# Mutating a nanobody against ribosomal protein uL22

The target was bacterial large ribosomal subunit protein uL22: MKTQATARYIRVPASKARLVLDHIRGKSVGESLATLQLAPKAAARLIEKVLRSAIANAEHNHQVRNLDDLRVVKAIADGGPSMKRVSPRAMGRAFFIKHRTSHLTIELSDETPRAESRRAGAR

The starting nanobody was: EVQLVESGGGLVQPGGSLTLSCAASGFTFSNYTMAWYRQAPGKKRELVAYISSRGSTIYMKSVKGRFTISRDNAKNSVYLQMNSLRAEDTAVYYCAAYYLGSTEKYWGQGTLVTVSS

Computed backbone of the complex, before any changes:
Amino acid sequence: MKTQATARYIRVPASKARLVLDHIRGKSVGESLATLQLAPKAAARLIEKVLRSAIANAEHNHQVRNLDDLRVVKAIADGGPSMKRVSPRAMGRAFFIKHRTSHLTIELSDETPRAESRRAGAR
Amino acid sequence: EVQLVESGGGLVQPGGSLTLSCAASGFTFSNYTMAWYRQAPGKKRELVAYISSRGSTIYMKSVKGRFTISRDNAKNSVYLQMNSLRAEDTAVYYCAAYYLGSTEKYWGQGTLVTVSS
């Protein structure tokens, strides 16, 4: 079973979000929450909020099932629109500041698809 | 004024059991996710167990099968039943509260659990 949450227009560049998302991809939701709690990056707080939304969505689909078997199977950041701001006047010049945004998607699953199974290899 | 007050900590022998309680006030308890974290000496705080506002649970691997989180919305309380305690479970245990749409977390002051012979 799969369920997801998407948060659009998150005020973090996609490249920065991906660095944090890489640390939770493939982990259980419990491990992912712990990882995000410890991360010092501002993006981690925003990603944790999306993860908690995905957990709540999975709860709807499972209803009364334990969530322990849920794993992050998809953790994606797509580029969103940049937001331009005119900085306060400085020396009679207006400066434009771009705030990059991203769209974050976290997908959870309680099953390992057969197509994603990998042969046990060297450790 | 949000308050989370943990209780039930103490000294217990390996293999023993202990029940932690967390009494909450200052917010609508039934709308919040509740969690237990712990911090052992010299280590980082880690998630132990999580219970959503709807009662769904998540456990860290090392405690699954030994610990049970529960909540009583009528008493504004969350509990952690700890069985088969090990020395590695020695830590200060913290109650935490989260609202789904917020990045803010509320924390209690903690209760010490010592597992020692």
């Amino acid at each position: 079973m799969k369920t997801q949450a998407t948060a659009r227009y998150i005020r973090v560049p996609a490249s920065k979000a991906r660095l944090v998302l890489d640390h939770i991809r493939g982990k259980s939701v419990g491990e992912s929450l712990a990882t995000l709690q410890l991360a010092p990056k501002a993006a981690a707080r925003l990603i944790e909020k999306v993860l908690r939304s995905a957990i709540a969505n999975a709860e709807h689909n499972h209803q009364v099932r334990n969530l322990d078997d849920l794993r992050v199977v998809k953790a994606i950041a797509d580029g969103g629109p940049s937001m331009k701001r005119v900085s306060p006047r400085a020396m009679g010049r207006a400066f434009f500041i771009k705030h990059r945004t991203s769209h974050l998607t976290i997908e959870l699953s309680d099953e390992t698809p057969r197509a994603e199974s990998r042969r046990a290899g060297a450790r | 004024e949000v308050q989370l007050v943990e209780s039930g900590g103490g000294l217990v022998q390996p293999g023993g059991s202990l029940t932690l309680s967390c009494a909450a006030s200052g917010f609508t308890f039934s709308n919040y996710t509740m969690a237990w974290y712990r911090q052992a000496p010299g280590k980082k705080r880690e998630l132990v167990a999580y219970i959503s506002s709807r009662g769904s649970t998540i456990y860290m691997k090392s405690v699954k099968g030994r610990f049970t989180i529960s909540r009583d919305n009528a008493k504004n309380s969350v509990y952690l039943q700890m069985n088969s305690l090990r020395a590695e479970d020695t830590a200060v245990y913290y109650c935490a509260a989260y609202y789904l749409g917020s990045t803010e977390k509320y924390w209690g002051q903690g209760t010490l659990v010592t597992v020692s012979s």

Residues are numbered sequentially along each chain, not by an antibody scheme. All structures and binding outcomes here came from computational prediction, not from measurement.

The site spanned a helical surface and a neighboring loop. The binder's second complementarity-determining region (CDR2) covered the target's hydrophobic Val29, Leu33 and Leu67 and reached its acidic Glu59 and Asp68. CDR3 lay against target Gln37, Glu48 and Arg52. Each trial was compared with the parent sequence, meaning the best design up to that point.

## Trial 1: Arg54Ile + Ile58Lys + Leu100Val

Binder Arg54 contacted target Glu59 and His60, Ile58 rested on target Val29 and Leu67, and Leu100 lay against target Arg52 and Ala56. The mutations were predicted to be severely damaging. No reliable binding arrangement emerged. A lysine charge on a hydrophobic patch may have been costly, but its effect was not isolated.

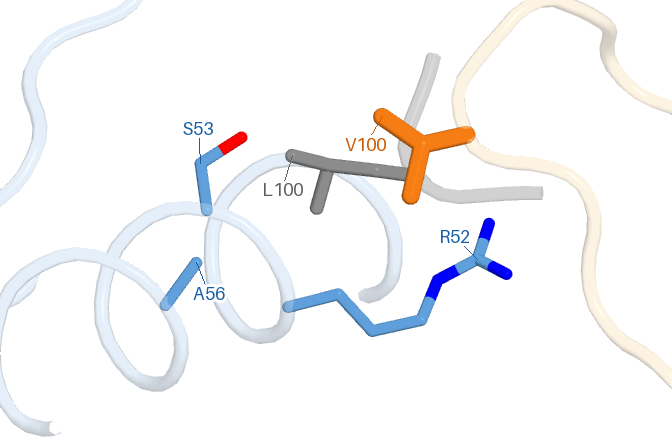
Leu100Val overlaid on the parent complex near target Arg52, Ser53 and Ala56, with the old side chain gray, the new one orange and target residues blue. Throughout, dashed lines are the polar contacts of just the one model drawn; the description keeps to bonds found in a majority of the models.

## Trial 2: Ile58Asn + Leu100Pro + Gly101Trp

Binder Ile58 and Leu100 changed again, along with Gly101, which grazed target Lys49. The prediction was a strongly destabilized complex, with no dependable placement of the binder. Proline and tryptophan side by side could have distorted CDR3, while asparagine removed hydrophobic surface from CDR2.

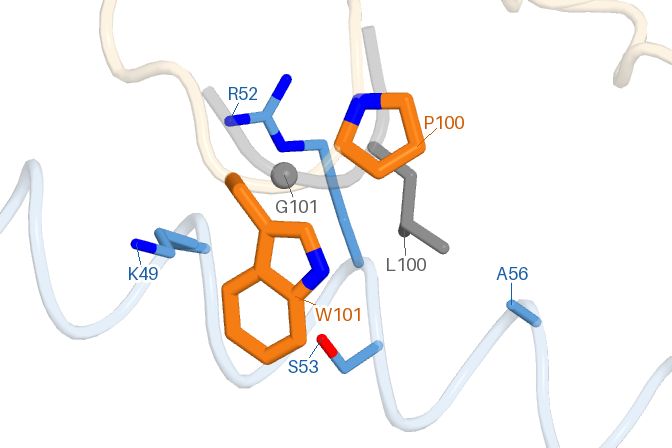
Leu100Pro + Gly101Trp overlaid on the parent complex near target Lys49, Arg52, Ser53 and Ala56.

## Trial 3: Ile58Ser + Ser102Arg + Lys105His

Binder Ile58 covered the hydrophobic patch, the Ser102 backbone hydrogen-bonded to target Arg52, and Lys105 engaged target Gln37 and Glu48. The combination was predicted to be tolerated, without a gain, so the parent sequence stayed.

The binder settled in a different orientation. Its Ser58 hydrogen-bonded to target Glu31 and Arg102 kept the backbone bond, while His105 lost the salt bridge to target Glu48 and only brushed Gln37. The rearrangement may have offset the lost contacts.

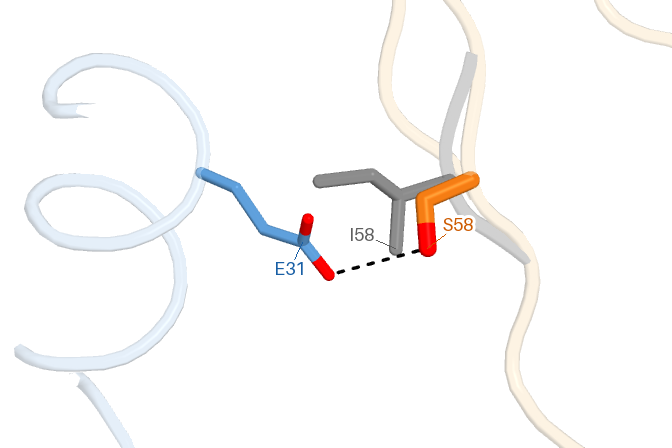
Ile58Ser beside target Glu31, with the old binder superimposed on the new orientation.

## Trial 4: Ser102Asp

Binder Ser102 met target Arg52 through its backbone. Aspartate was predicted to be neutral and was not kept. The same bond persisted, as it had with arginine, suggesting that the side chain mattered little here.

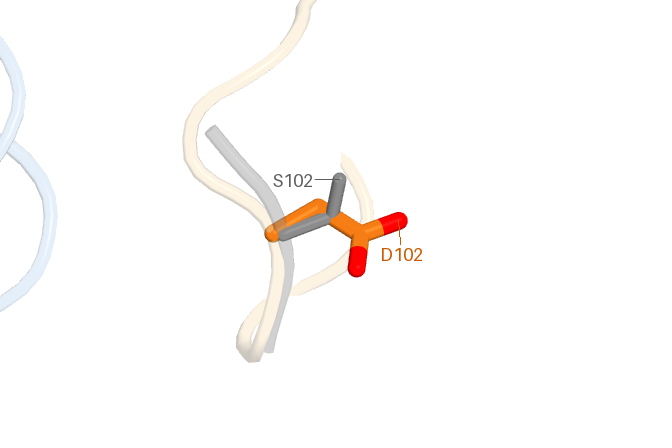
Ser102Asp, with no target residue near enough to be drawn.

## Trial 5: Ser52Arg + Thr57Asn

Binder Ser52 hydrogen-bonded to target Glu59, and Thr57 paired backbone to backbone with target Leu67. These mutations were predicted to destabilize the complex greatly, leaving its geometry uncertain. Although arginine complements glutamate in charge, it may have been too long for the space serine occupied. Thr57Asn could also have contributed.

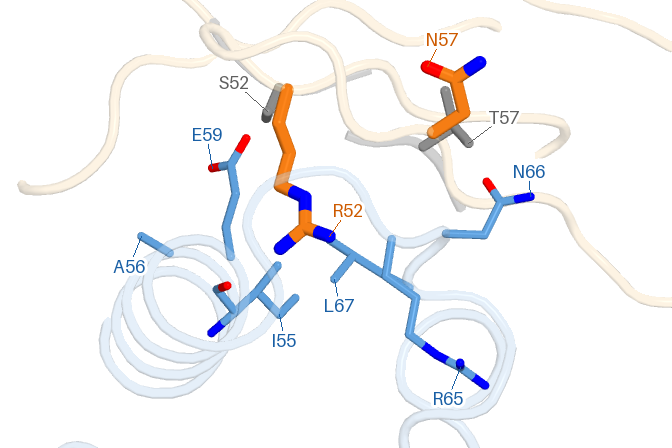
Ser52Arg + Thr57Asn overlaid on the parent complex, with target residues including Glu59, Arg65 and Leu67.

## Trial 6: Ser52Thr + Ile58Val

Binder Ser52 bonded to target Glu59, while Ile58 touched target Val29 and Leu67. The pair was predicted to be damaging in this parent sequence. Both substitutions were conservative, and no trustworthy contacts were available to explain the loss.

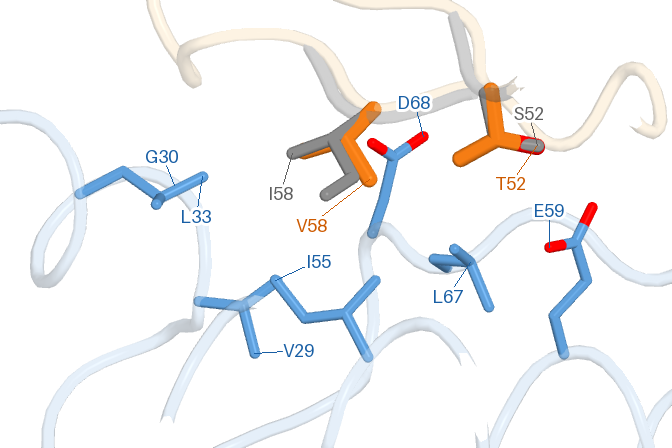
Ser52Thr + Ile58Val overlaid on the parent complex, with target residues including Val29, Glu59 and Leu67.

## Trial 7: Ile58Thr + Thr103Ile

Binder Ile58 sat on the hydrophobic patch, whereas Thr103 only skimmed target Arg45, Lys49 and Arg52. Changing both was predicted to destabilize the complex. The binder could not be placed reliably. Reduced hydrophobic contact at position 58 or a nonpolar group among charged residues might have been responsible.

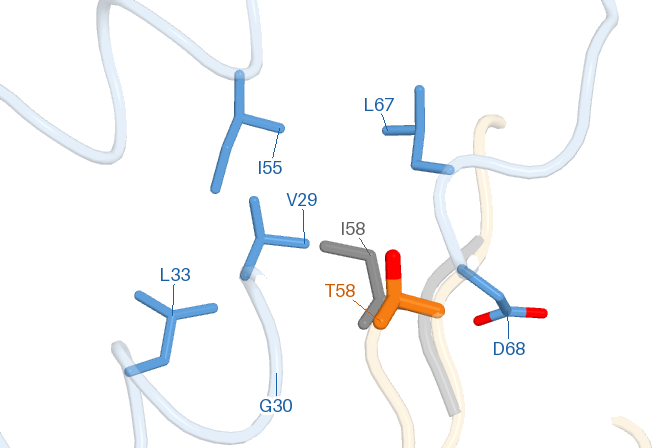
Ile58Thr overlaid on the parent complex, with target residues including Val29, Leu33 and Leu67.

## Trial 8: Arg54Leu + Ile58Thr + Leu100Val

Binder Arg54 hydrogen-bonded to target His60, Ile58 touched target Val29 and Leu67, and Leu100 met target Arg52 and Ala56. This set was predicted to be highly damaging and gave no convincing complex. Weakening several contacts at once was a plausible cause.

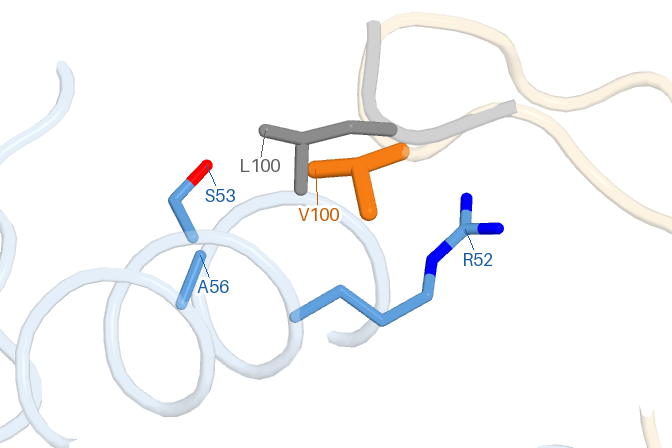
Leu100Val overlaid on the parent complex near target Arg52, Ser53 and Ala56.

## Trial 9: Arg54Asn + Thr57Tyr + Thr103Asp

Binder Arg54 lay against target Glu59 and His60, Thr57 bonded to the backbone of target Leu67, and Thr103 lightly touched the target's basic residues. A damaging effect was predicted. With the new contacts unresolved, the cause remained unclear, although asparagine would have lacked arginine's reach and charge.

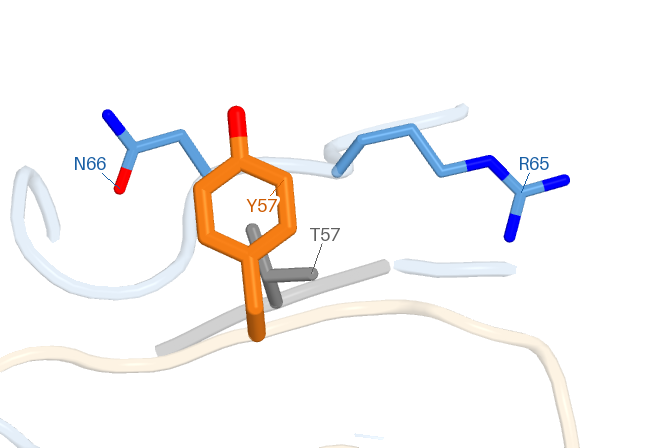
Thr57Tyr near target Arg65 and Asn66.

## Trial 10: Leu100Val

Binder Leu100, which leaned on target Arg52 and Ala56, now changed alone. Valine was predicted to be tolerated but was not adopted. It made no consistent target contact, so the leucine's packing appeared dispensable. The losses in trials 1 and 8 therefore probably involved the accompanying mutations.

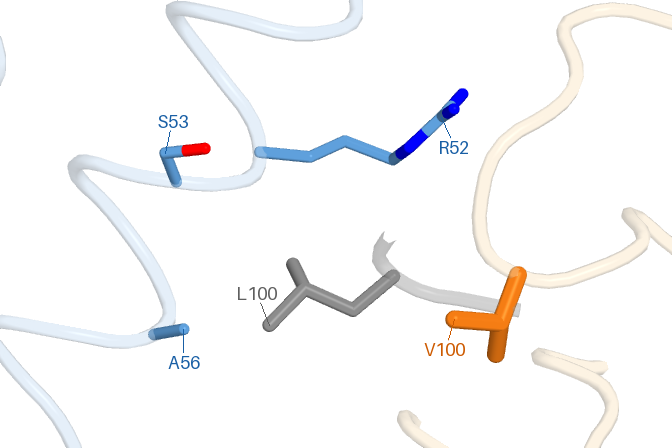
Leu100Val near target Arg52, Ser53 and Ala56.

## Trial 11: Tyr98Asp

Binder Tyr98 made only glancing contact with target Gln37, Glu48 and Arg52. Aspartate was predicted to stabilize the complex, and this variant became the parent sequence.

Asp98 lay against target Arg52 and formed a salt bridge with it, while binder Leu100 gained contact with target Ser53. There were apparent costs: Asp98 sat near the like-charged target Glu48, and binder Lys105 lost its hydrogen bond to target Gln37 and approached the positive Arg52. The new salt bridge probably outweighed them.

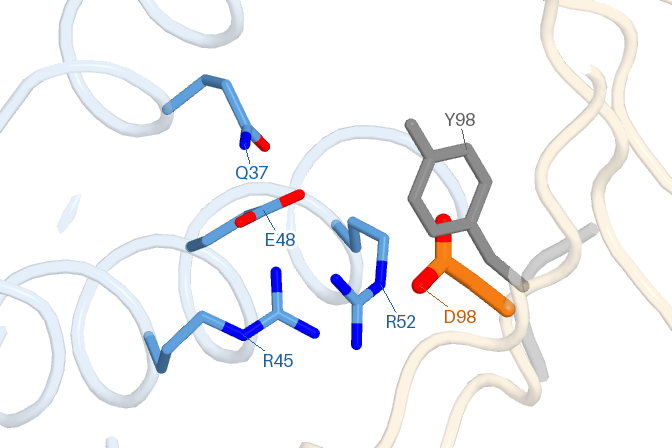
Tyr98Asp among target Gln37, Arg45, Glu48 and Arg52.

## Trial 12: Ser52Asp

In the new parent sequence, binder Ser52 still hydrogen-bonded to target Glu59. This single mutation was predicted to be severely damaging. No credible arrangement remained, probably because a hydrogen-bond donor had become a negative charge facing another carboxylate.

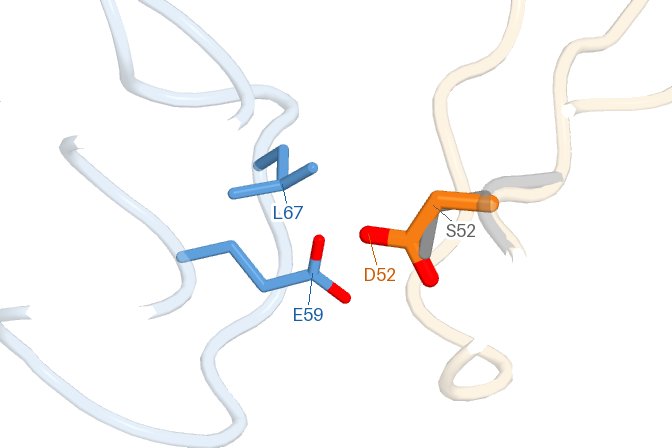
Ser52Asp overlaid on the parent complex near target Glu59 and Leu67.

## Trial 13: Ser56Asp

Binder Ser56 also hydrogen-bonded to target Glu59 and nestled against target Leu67. Strong destabilization was predicted, with no well-defined interface. Repulsion from Glu59 was again the likely explanation, perhaps compounded by shielding a charge from water next to leucine.

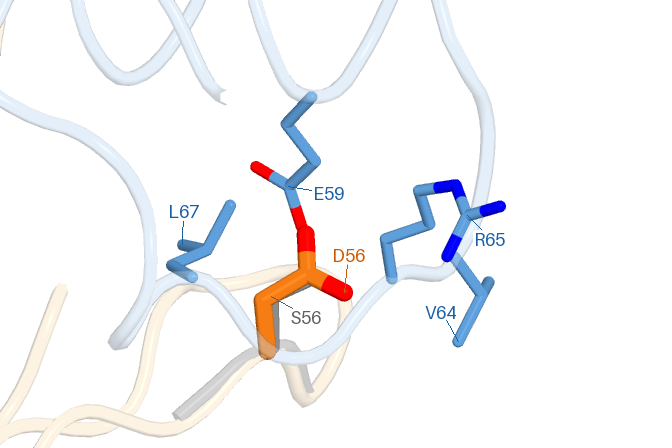
Ser56Asp overlaid on the parent complex near target Glu59, Val64, Arg65 and Leu67.

## Trial 14: Ile58Pro + Gly101Pro + Lys105Glu

Binder Ile58 covered target Val29 and Leu67, Gly101 brushed target Lys49, and Lys105 formed a salt bridge with target Glu48. Together the mutations were predicted to be very damaging, and the binder's position became uncertain. The prolines could have strained both loops, and the charge reversal could have repelled Glu48.

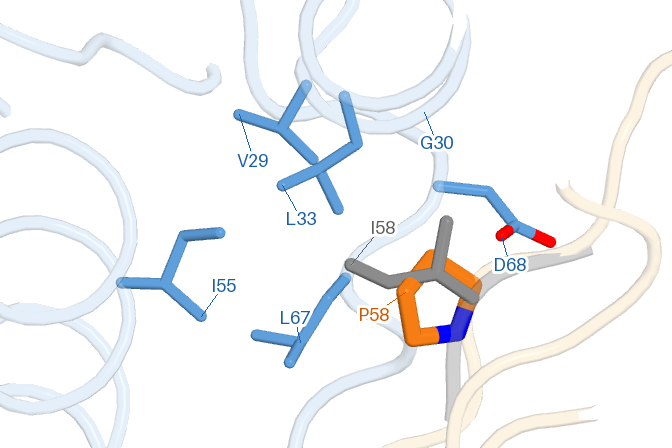
Ile58Pro overlaid on the parent complex, with target residues including Val29, Leu33 and Leu67.

## Trial 15: Thr33Asp + Asp98Gln

Binder Thr33, in CDR1, had no lasting target contact, while Asp98 paired with target Arg52 close to target Glu48. The double mutation was predicted to be advantageous and was carried forward.

Asp33 now supplied the salt bridge to Arg52, and Gln98 lay against that arginine and bonded to it through the backbone. Binder Lys105 was no longer close to Arg52, although Leu100 and Trp107 lost their respective contacts with target Ser53 and Gln37. Relocating the negative charge may have preserved attraction while easing repulsion from Glu48, but neither mutation was tested alone.

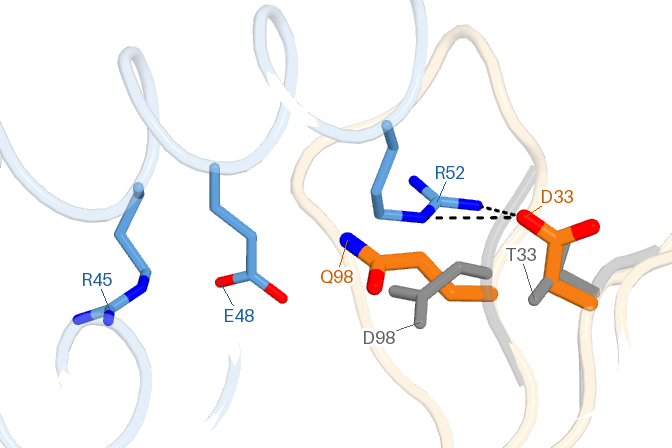
Thr33Asp + Asp98Gln near target Arg45, Glu48 and Arg52.

## Trial 16: Tyr50Pro + Gly55Ala

Binder Tyr50 rested on target Leu33, and Gly55 scarcely reached target Glu59 and Arg65. The complex was predicted to be greatly destabilized and had no reliable geometry. Proline removed an aromatic surface and may have disrupted the strand leading into CDR2, though a contribution from alanine could not be excluded.

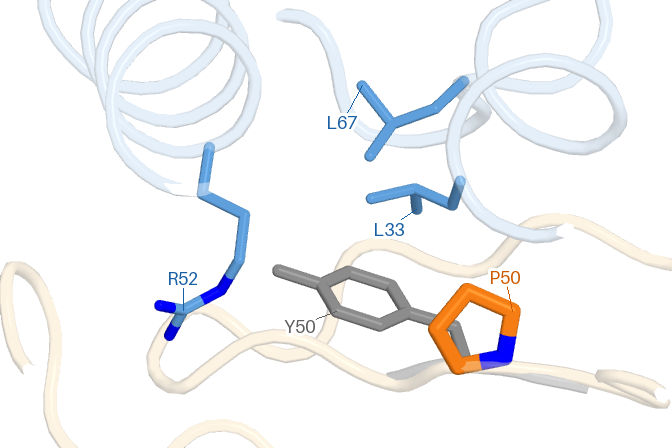
Tyr50Pro overlaid on the parent complex near target Leu33, Arg52 and Leu67.

## Trial 17: Gly55Tyr

Binder Gly55 lay at the fringe of target Glu59 and Arg65. Tyrosine was predicted to leave stability about unchanged, and the parent sequence was retained. The ring found no steady target partner. Room for so large a residue suggested that Tyr50Pro had been the main problem in trial 16.

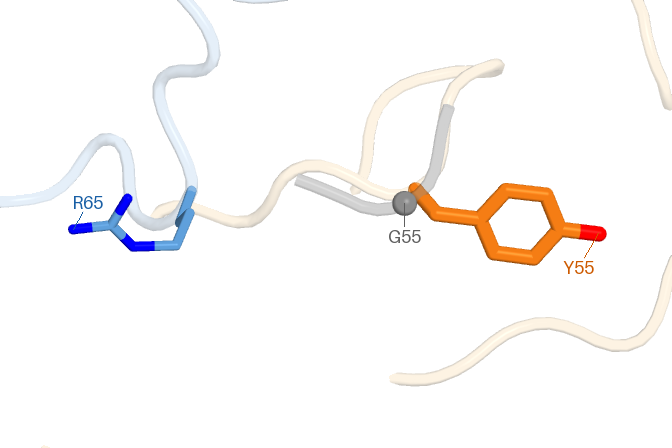
Gly55Tyr near target Arg65.

## Trial 18: Ser52Thr + Ile58Val + Tyr99Gly

Binder Ser52 bonded to target Glu59, Ile58 touched target Val29 and Leu67, and the Tyr99 backbone bonded to target Arg52. Predicted to stabilize the complex, these mutations entered the parent sequence.

Thr52 kept the hydrogen bond and added packing against target Glu59, Val58 met target Gly30 and Leu67, and Gly99 preserved the backbone bond. Binder Tyr50 gained a hydrogen bond to target Arg52, and Met60 traded contact with target Glu31 for Ala34.

Ser52Thr + Ile58Val had been predicted to be damaging in trial 6, so context appeared to matter. Glycine may have let CDR3 settle differently, or the changes at binder positions 33 and 98 may have altered what CDR2 could accept.

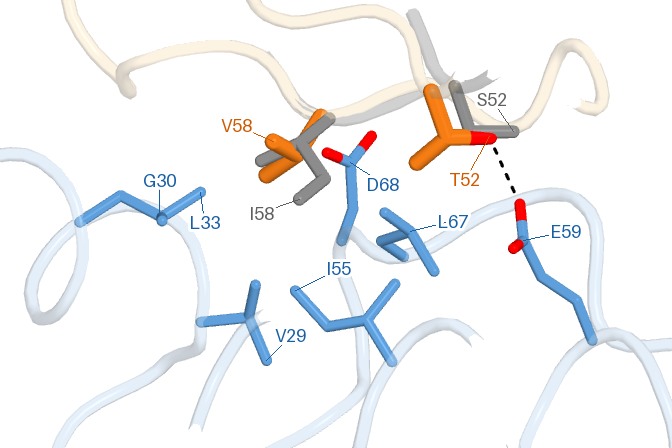
Ser52Thr + Ile58Val with target residues including Gly30, Glu59 and Leu67.

## The final design

The best design overall came from trial 18: EVQLVESGGGLVQPGGSLTLSCAASGFTFSNYDMAWYRQAPGKKRELVAYITSRGSTVYMKSVKGRFTISRDNAKNSVYLQMNSLRAEDTAVYYCAAQGLGSTEKYWGQGTLVTVSS

It carried Thr33Asp + Ser52Thr + Ile58Val + Tyr98Gln + Tyr99Gly. Together these were predicted to be highly advantageous over the starting nanobody, although confidence in the modelled interface was only moderate.

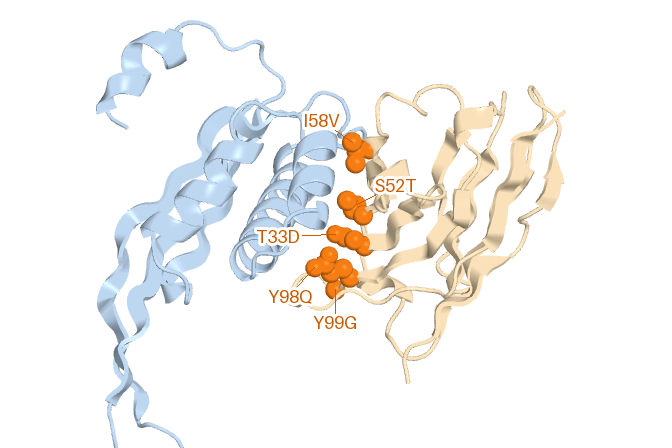
The final complex, with the target pale blue, the binder pale orange and side chains that differ from the start as orange spheres.

## What this target wants from a binder

The predictions favored surrounding target Arg52 with partners: an aspartate at binder position 33, a hydrogen bond from Tyr50, a neutral glutamine at 98, and backbone bonds from 98, 99 and 102. Placement of the acid mattered, since aspartate at 102 brought no predicted gain.

At target Glu59, they favored small hydroxyl side chains, with serine or, in a suitable context, threonine at binder position 52 and serine at 56. The hydrophobic surface around target Leu33 and Leu67 was best matched by binder Leu47, Tyr50 and isoleucine or valine at 58, alongside backbone pairing from Thr57. Binder Lys61, Lys64 and Lys105 completed the modelled interface through salt bridges to target Glu31, Asp68 and Glu48, respectively. Binder positions 55, 100 and 102 accepted the single substitutions tried.

The predictions most clearly disfavored aspartate at binder positions 52 and 56. They also disfavored combinations containing arginine at 52, prolines in the binding loops, replacements of Arg54 or most polar residues at 58, although none of those effects was isolated.